# Designing a minibinder for a DUF934 domain-containing protein

The starting design was a three-helix minibinder of 64 residues, and it had no reliable modelled position on its target, a DUF934 domain-containing protein from a Rhodospirillales bacterium. All structures and outcomes here are computational predictions, untested by experiment.

Target sequence: MPLLRNGHIALDQWVAVGDDEALPEDAPIIVSLARWQTERGKLVDEYRQIGIRLKGGDQASDIANDLPYFDLIAIEFASVADGRGYSTARLLRGRHDFTGELRAVGHIIRDVFPFLHRCGFDAVETRNERDAKAWRESVGAIKITYQPATDKRLPTTVLRHLSNAVAAE

Starting binder sequence: SESKKEIKYFEEMAKNFFKEFQNSDNFSEEEKEAYKEVLIDLIEYYVELSGDPSAYDLYIQIFQ

Predicted complex (target, then binder):
């Protein structure tokens, strides 16, 4: 499955290890939160590059104290409509200052690539290489969410309806 | 078209995320804040794509 990272198709050297699978030798590994919680000591002792995979019910607070161990966090989206991965990513980047690779995996479509990038994702696992152009465009996009609300983005009529006449200044 | 499909996906995500926020009995204050930030970004992005400012009504409900 193609990996898109920093606006380019990338070679993925990481090994995603299922909970019942044997750990490979001499490879950077991605394990579930559950496996990390039961095998943390062994993993830290035996591996130089560790990644963790978070699912829909896993929260940033579940790994906040362990973040220095991870070079990669993969957030799995259970469906296109699942919003939980976005808030987890924003917490990891903003609140917890995670600087490693933040990867979106699972039910991802190119239509959400700009929003993924806005939330702090720098890598996407996709079904085909045709999505590479869309990801490059998303990585290069201007971040509108960091601009202050202005009259151009929130018309005066809308502000008056919300009983908040900020634009009447 | 691609724009209409994109708008519908973001509209659905905004509605689902708002519903999750309303039903969050066990969210920490940190998690509530992150949900608010993401929902604000999503609403702004939806308004930008659709030109429909009525989505800001959801924003007001969240901050009350």
């Amino acid at each position: 499955m193609p990996l898109l990272r920093n606006g380019h198709i990338a070679l993925d050297q990481w090994v995603a290890v299922g909970d019942d699978e044997a750990l490979p030798e001499d490879a950077p590994i991605i394990v579930s939160l559950a496996r990390w919680q039961t095998e943390r000591g062994k993993l830290v002792d035996e591996y130089r590059q560790i990644g963790i995979r978070l699912k829909g019910g896993d929260q940033a607070s579940d790994i906040a104290n362990d973040l220095p161990y991870f070079d990669l966090i993969a957030i799995e989206f259970a469906s296109v409509a699942d919003g939980r991965g976005y808030s987890t990513a924003r917490l990891l980047r903003g609140r917890h200052d995670f600087t490693g690779e933040l990867r979106a995996v699972g039910h991802i479509i190119r239509d959400v690539f700009p929003f993924l990038h806005r939330c702090g994702f720098d890598a996407v696992e996709t079904r085909n290489e045709r999505d590479a152009k869309a990801w490059r465009e998303s990585v290069g996009a201007i971040k509108i969410t960091y601009q202050p609300a202005t009259d151009k983005r929130l018309p005066t009529t809308v502000l008056r309806h919300l009983s908040n006449a900020v634009a009447a200044e | 078209s691609e724009s209409k499909k994109e708008i519908k996906y973001f509209e659905e995500m905004a509605k689902n995320f708002f519903k999750e926020f309303q039903n969050s009995d066990n969210f920490s204050e940190e998690e509530k804040e992150a949900y608010k930030e993401v929902l604000i970004d999503l609403i702004e992005y939806y308004v930008e794509l659709s030109g429909d400012p009525s989505a800001y009504d959801l924003y007001i409900q969240i901050f009350q």

Each variant was built from, and compared with, the best design up to that point, called the working design.

## V38Q

With V38Q, in helix 2, the binder was predicted to underperform the starting design. Neither version settled on the target, so there were no contacts to explain the difference, and Val38 stayed.

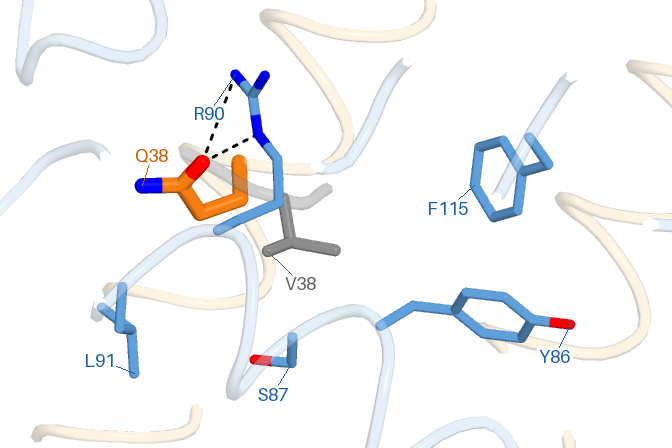
V38Q near target Tyr86, Ser87, Arg90, Leu91 and Phe115, with the old side chain gray, the new one orange and target residues blue. Dashes in these pictures mark polar contacts in a single prediction; some don't hold up in repeat predictions, and the text doesn't count them.

## F10Y

Predicted binding strength for F10Y, in helix 1, was higher than for the starting design. The binder now took up a defined position, in which Tyr10 rested against the target's Asp111 and Phe115 and hydrogen-bonded to the Asp111 backbone. Tyrosine keeps the aromatic ring and adds a hydroxyl, which may have helped fix the binder's orientation. This variant became the working design.

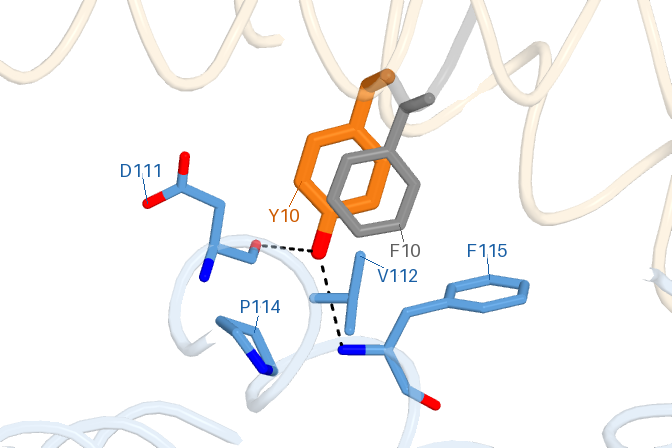
F10Y beside target Asp111, Val112, Pro114 and Phe115.

## A34M

Carrying A34M, in helix 2, the binder was expected to bind less readily. Ala34 had sat against the target's Leu91, whereas with methionine no dependable placement emerged. The longer side chain may not have fitted where the two proteins lay close, and alanine was kept.

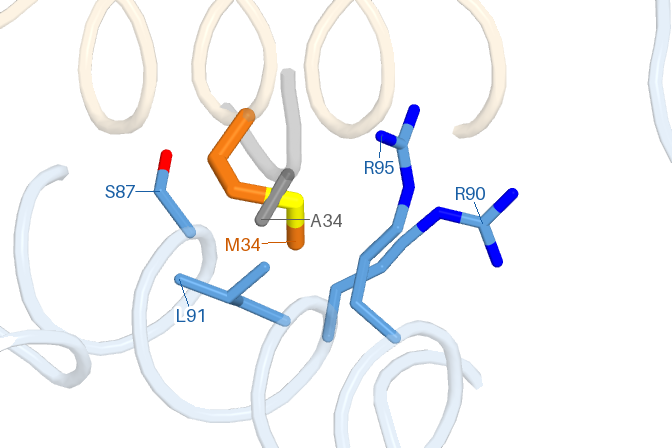
A34M with target Ser87, Arg90, Leu91 and Arg95.

## E20Q and Y35F

Together, E20Q in helix 1 and Y35F in helix 2 pushed predicted binding sharply upward. Glu20 had placed a negative charge near the target's Asp82. Neutral Gln20 hydrogen-bonded to that aspartate and preserved the bond to the backbone of target Gly83. Phe35, like the tyrosine before it, lay against target Gly83, Arg84 and Ser87.

Relief of charge repulsion is a plausible explanation, but neither mutation was tried alone. Both entered the working design, although binder Glu30 lost its hydrogen bond to target His96, and binder Glu37 its salt bridge to target Arg95.

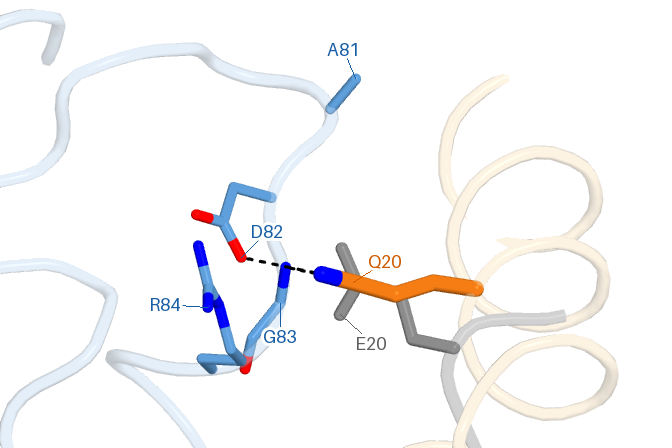
E20Q beside target Ala81, Asp82, Gly83 and Arg84.

## L42V

The L42V variant, altered in helix 2, outperformed the working design in the prediction. Leucine and valine both touched the target's Phe115, so the visible differences lay elsewhere. Binder Phe17 now reached Phe115 too, Glu44 met target Ile144, and Glu30 regained its bond to target His96, while Glu48 lost a salt bridge to target Arg118. The shorter side chain may have let the helices settle more snugly around Phe115. Val42 was carried forward.

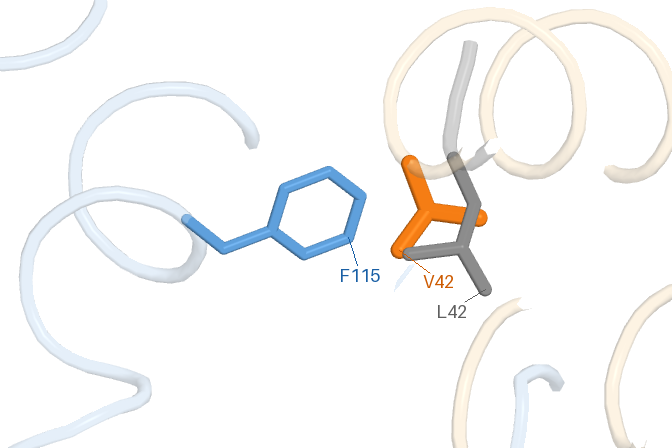
L42V next to target Phe115.

## E6S

Computed binding strength for E6S, in helix 1, was level with the working design. Glu6 had only grazed the target's Asp111, whereas serine nestled against it and formed a hydrogen bond. Binder Glu44, however, left target Ile144. The new bond brought no net benefit, and the mutation was not kept.

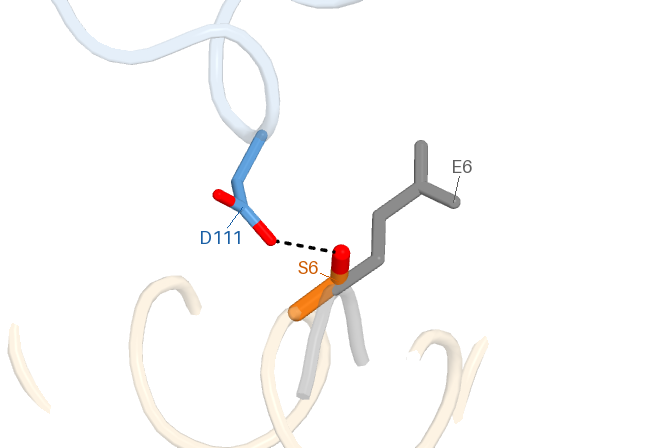
E6S next to target Asp111.

## E12D and A34M

With E12D in helix 1 and A34M in helix 2, the binder was expected to bind far less readily. Glu12 had no lasting contact with the target, Ala34 had touched target Leu91, and the double mutant found no reliable position. The earlier A34M result made methionine the likelier cause, though this pair could not establish that. Both were discarded.

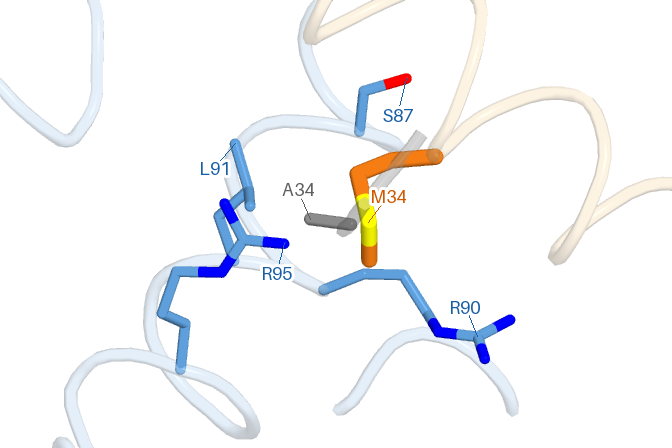
A34M, from the double mutant, with target Ser87, Arg90, Leu91 and Arg95.

## A34M on the updated design

Alone, A34M drove predicted binding steeply downward. This time the complex could be placed, and Met34 touched the target's Ser87 and Arg90 as well as Leu91. Other binder residues lost contacts: Phe17 with target Asp82, Glu30 with His96, and Phe35 with Arg84. A larger side chain can gain contacts while wedging its neighbors away, which may be what happened here. Ala34 remained.

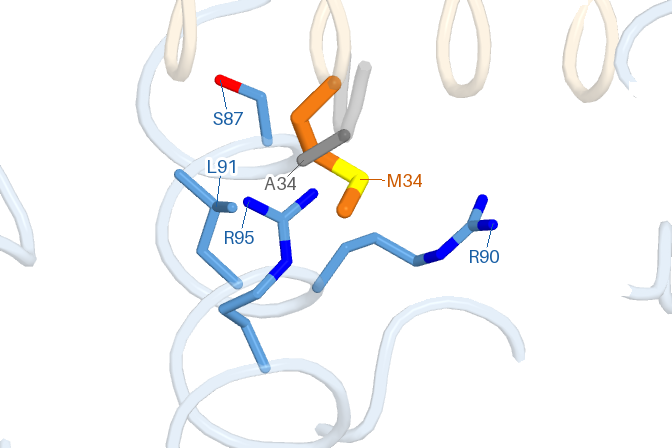
A34M among target Ser87, Arg90, Leu91 and Arg95.

## E12D

With only E12D, the binder was predicted to perform like the working design. Neither acid at this helix 1 position engaged the target consistently, and the loss of binder Glu30's bond to target His96 and Glu44's contact with target Ile144 had no evident cost. This supported methionine as the cause of the double mutant's decline. Glu12 was retained.

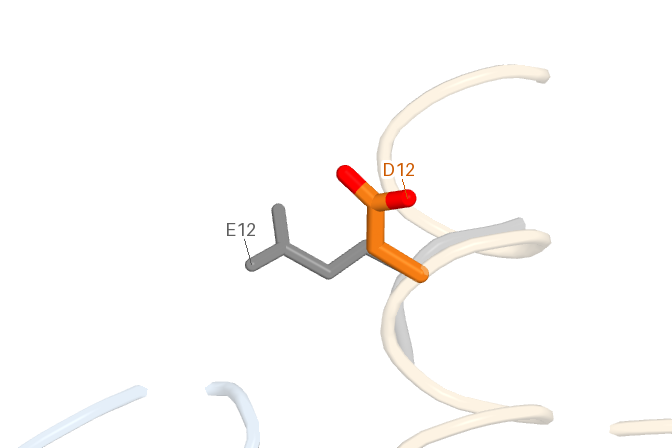
E12D, with no target residue close enough to be drawn.

## F17M and I60V

Predicted binding strength for F17M in helix 1 with I60V in helix 3 was lower than for the working design. Phe17 had spread across the target's Ala81, Asp82, Gly83, Tyr86 and Phe115, while methionine reached only Gly83. Val60 kept isoleucine's contact with target Leu162.

Elsewhere, binder Ser28 gained hydrogen bonding to target Gln59, but Met13 left target Phe115 and Glu37 no longer rested on target Arg90. Losing the broad ring may have mattered, although the two mutations could not be separated. Neither was kept.

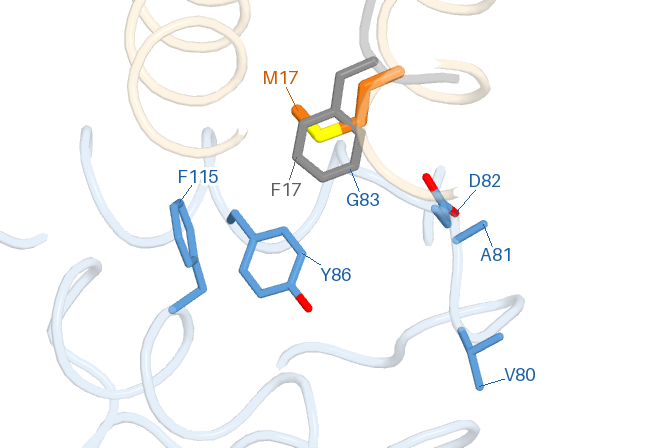
F17M, from the pair with I60V, near target Val80, Ala81, Asp82, Gly83, Tyr86 and Phe115.

## F17M and Y45E

Given F17M and, in helix 2, Y45E, the binder was expected to bind about as before. Met17 again touched only target Gly83. Tyr45 had covered the target's Pro114 and Ile142, whereas glutamate formed salt bridges with its Arg118 and Lys143. Binder Met13 and Asn16 gained contacts with target Val80 and Ala81, respectively, while Tyr10 parted from target Asp111.

The salt bridges may have offset a cost of Met17, or Val60 may have caused the previous decline. These variants could not decide the matter, and the working design stood.

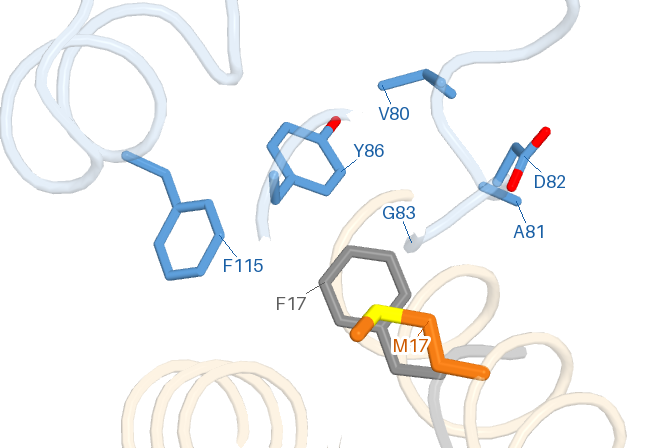
F17M, from the pair with Y45E, near target Val80, Ala81, Asp82, Gly83, Tyr86 and Phe115.

## A34E

A34E pushed predicted binding far downward. In place of alanine's close fit against target Leu91, the binder had no dependable position at all. An acid might seem suited to the target's nearby Arg90 and Arg95, but both glutamate and methionine did poorly here, suggesting that space was the constraint. Alanine stayed.

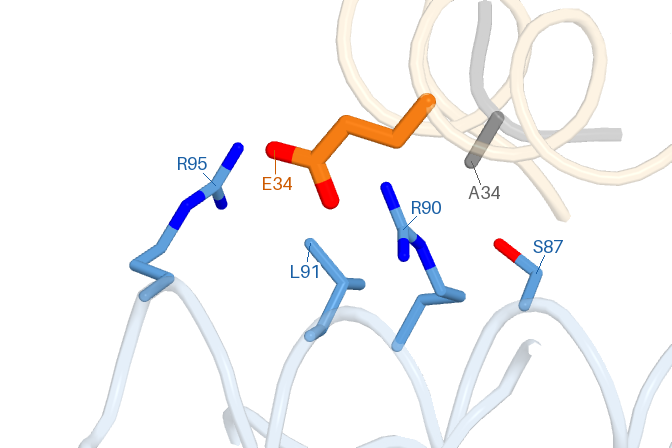
A34E with target Ser87, Arg90, Leu91 and Arg95.

## E37H

The E37H variant, changed in helix 2, underperformed the working design by a wide predicted margin. Glu37 had lain along the target's Arg90 and formed a salt bridge with it. Histidine instead hydrogen-bonded to the backbone of target Ala149, and binder Phe17 and Glu44 lost target Phe115 and Ile144, respectively. A largely neutral ring was probably a poor substitute for the charge pair, so Glu37 was kept.

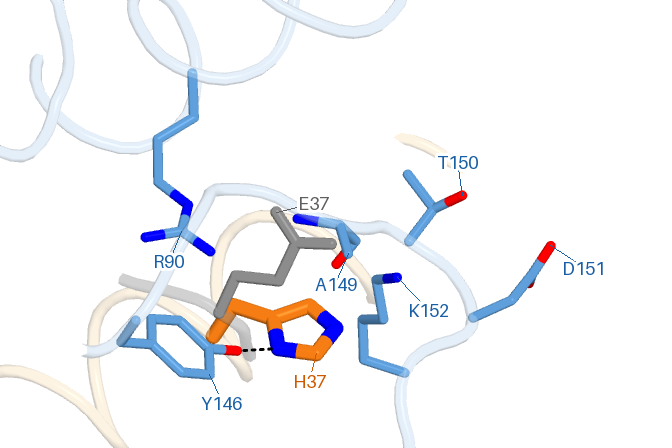
E37H with target Arg90, Tyr146, Ala149, Thr150, Asp151 and Lys152.

## E6S and N16G

Modelled binding strength for E6S with N16G, both in helix 1, was level with the working design. Ser6 again hydrogen-bonded to target Asp111, while glycine nearly lost the contact Asn16 had made with target Ala81. Among other shifts, binder Tyr59 met target Pro155 and binder Phe17 left target Phe115. Since E6S alone had also been neutral, the Asn16 side chain appeared dispensable. Neither mutation was adopted.

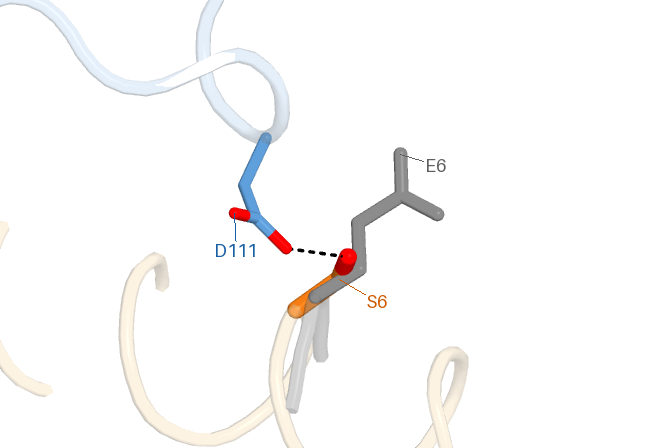
E6S, from the pair with N16G, next to target Asp111.

## D57E

With D57E, in helix 3, the binder was expected to bind as before. Asp57 had hydrogen-bonded to the target's His161, which the longer glutamate only brushed, and binder Glu44 lost target Ile144. The hydrogen bond apparently contributed little, and the working design was unchanged.

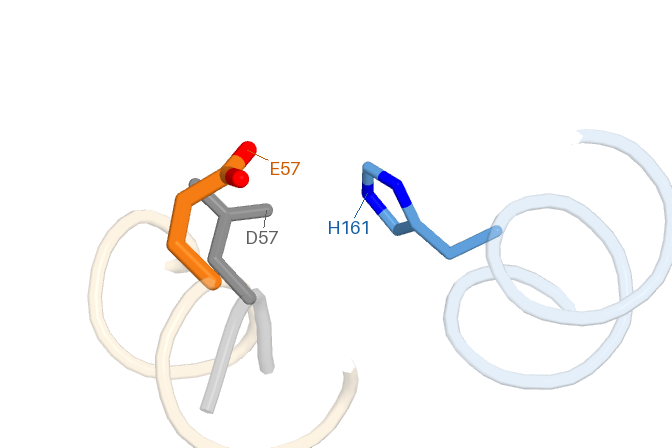
D57E next to target His161.

## V38T

V38T left predicted binding essentially where it was. Threonine, similar in shape to valine, kept the contacts with target Tyr86, Ser87 and Phe115 and added a hydrogen bond to target Arg90, on which binder Glu37 no longer rested. The bond may only have repaid the cost of placing a hydroxyl against aromatic neighbors. Val38 was retained.

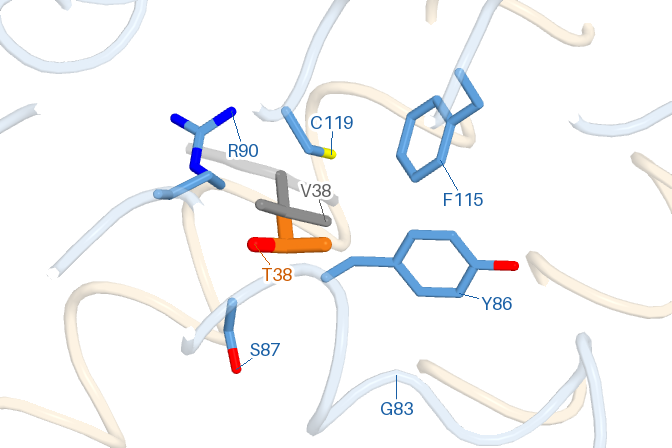
V38T among target Gly83, Tyr86, Ser87, Arg90, Phe115 and Cys119.

## The final design

The best design carried F10Y, E20Q, Y35F and L42V. It had a confidently modelled interface and was predicted to bind far better than the start.

Final binder sequence: SESKKEIKYYEEMAKNFFKQFQNSDNFSEEEKEAFKEVLIDVIEYYVELSGDPSAYDLYIQIFQ

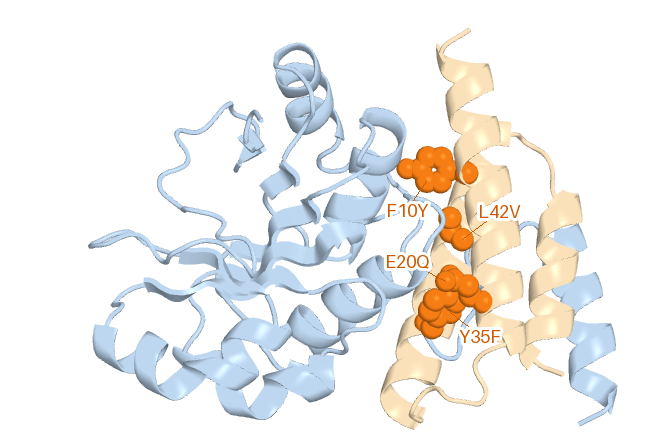
The final complex, with the target pale blue, the binder pale orange and side chains that differ from the start as orange spheres.

## What this target wants from a binder

The predictions favored a mostly nonpolar cluster around the target's Tyr86 and Phe115, supplied by binder Tyr10, Met13, Phe17, Val38 and Val42. Tyrosine did better than phenylalanine at position 10, and valine better than leucine at 42. Position 38 suited a compact, branched side chain, either valine or threonine, while glutamine did worse in the starting design.

Around that cluster, the predictions favored an acid at binder position 37 to pair with target Arg90, which Asp41 also engaged. They also favored the combination of neutral Gln20 beside target Asp82 and Phe35 against target Gly83, Arg84 and Ser87. Binder positions 6, 12, 16 and 57 tolerated the mutations tried, without predicted gain.

The clearest things to avoid, by these predictions, were long side chains in place of Ala34 against target Leu91, giving up the negative charge of Glu37 and, less certainly, an acid facing target Asp82.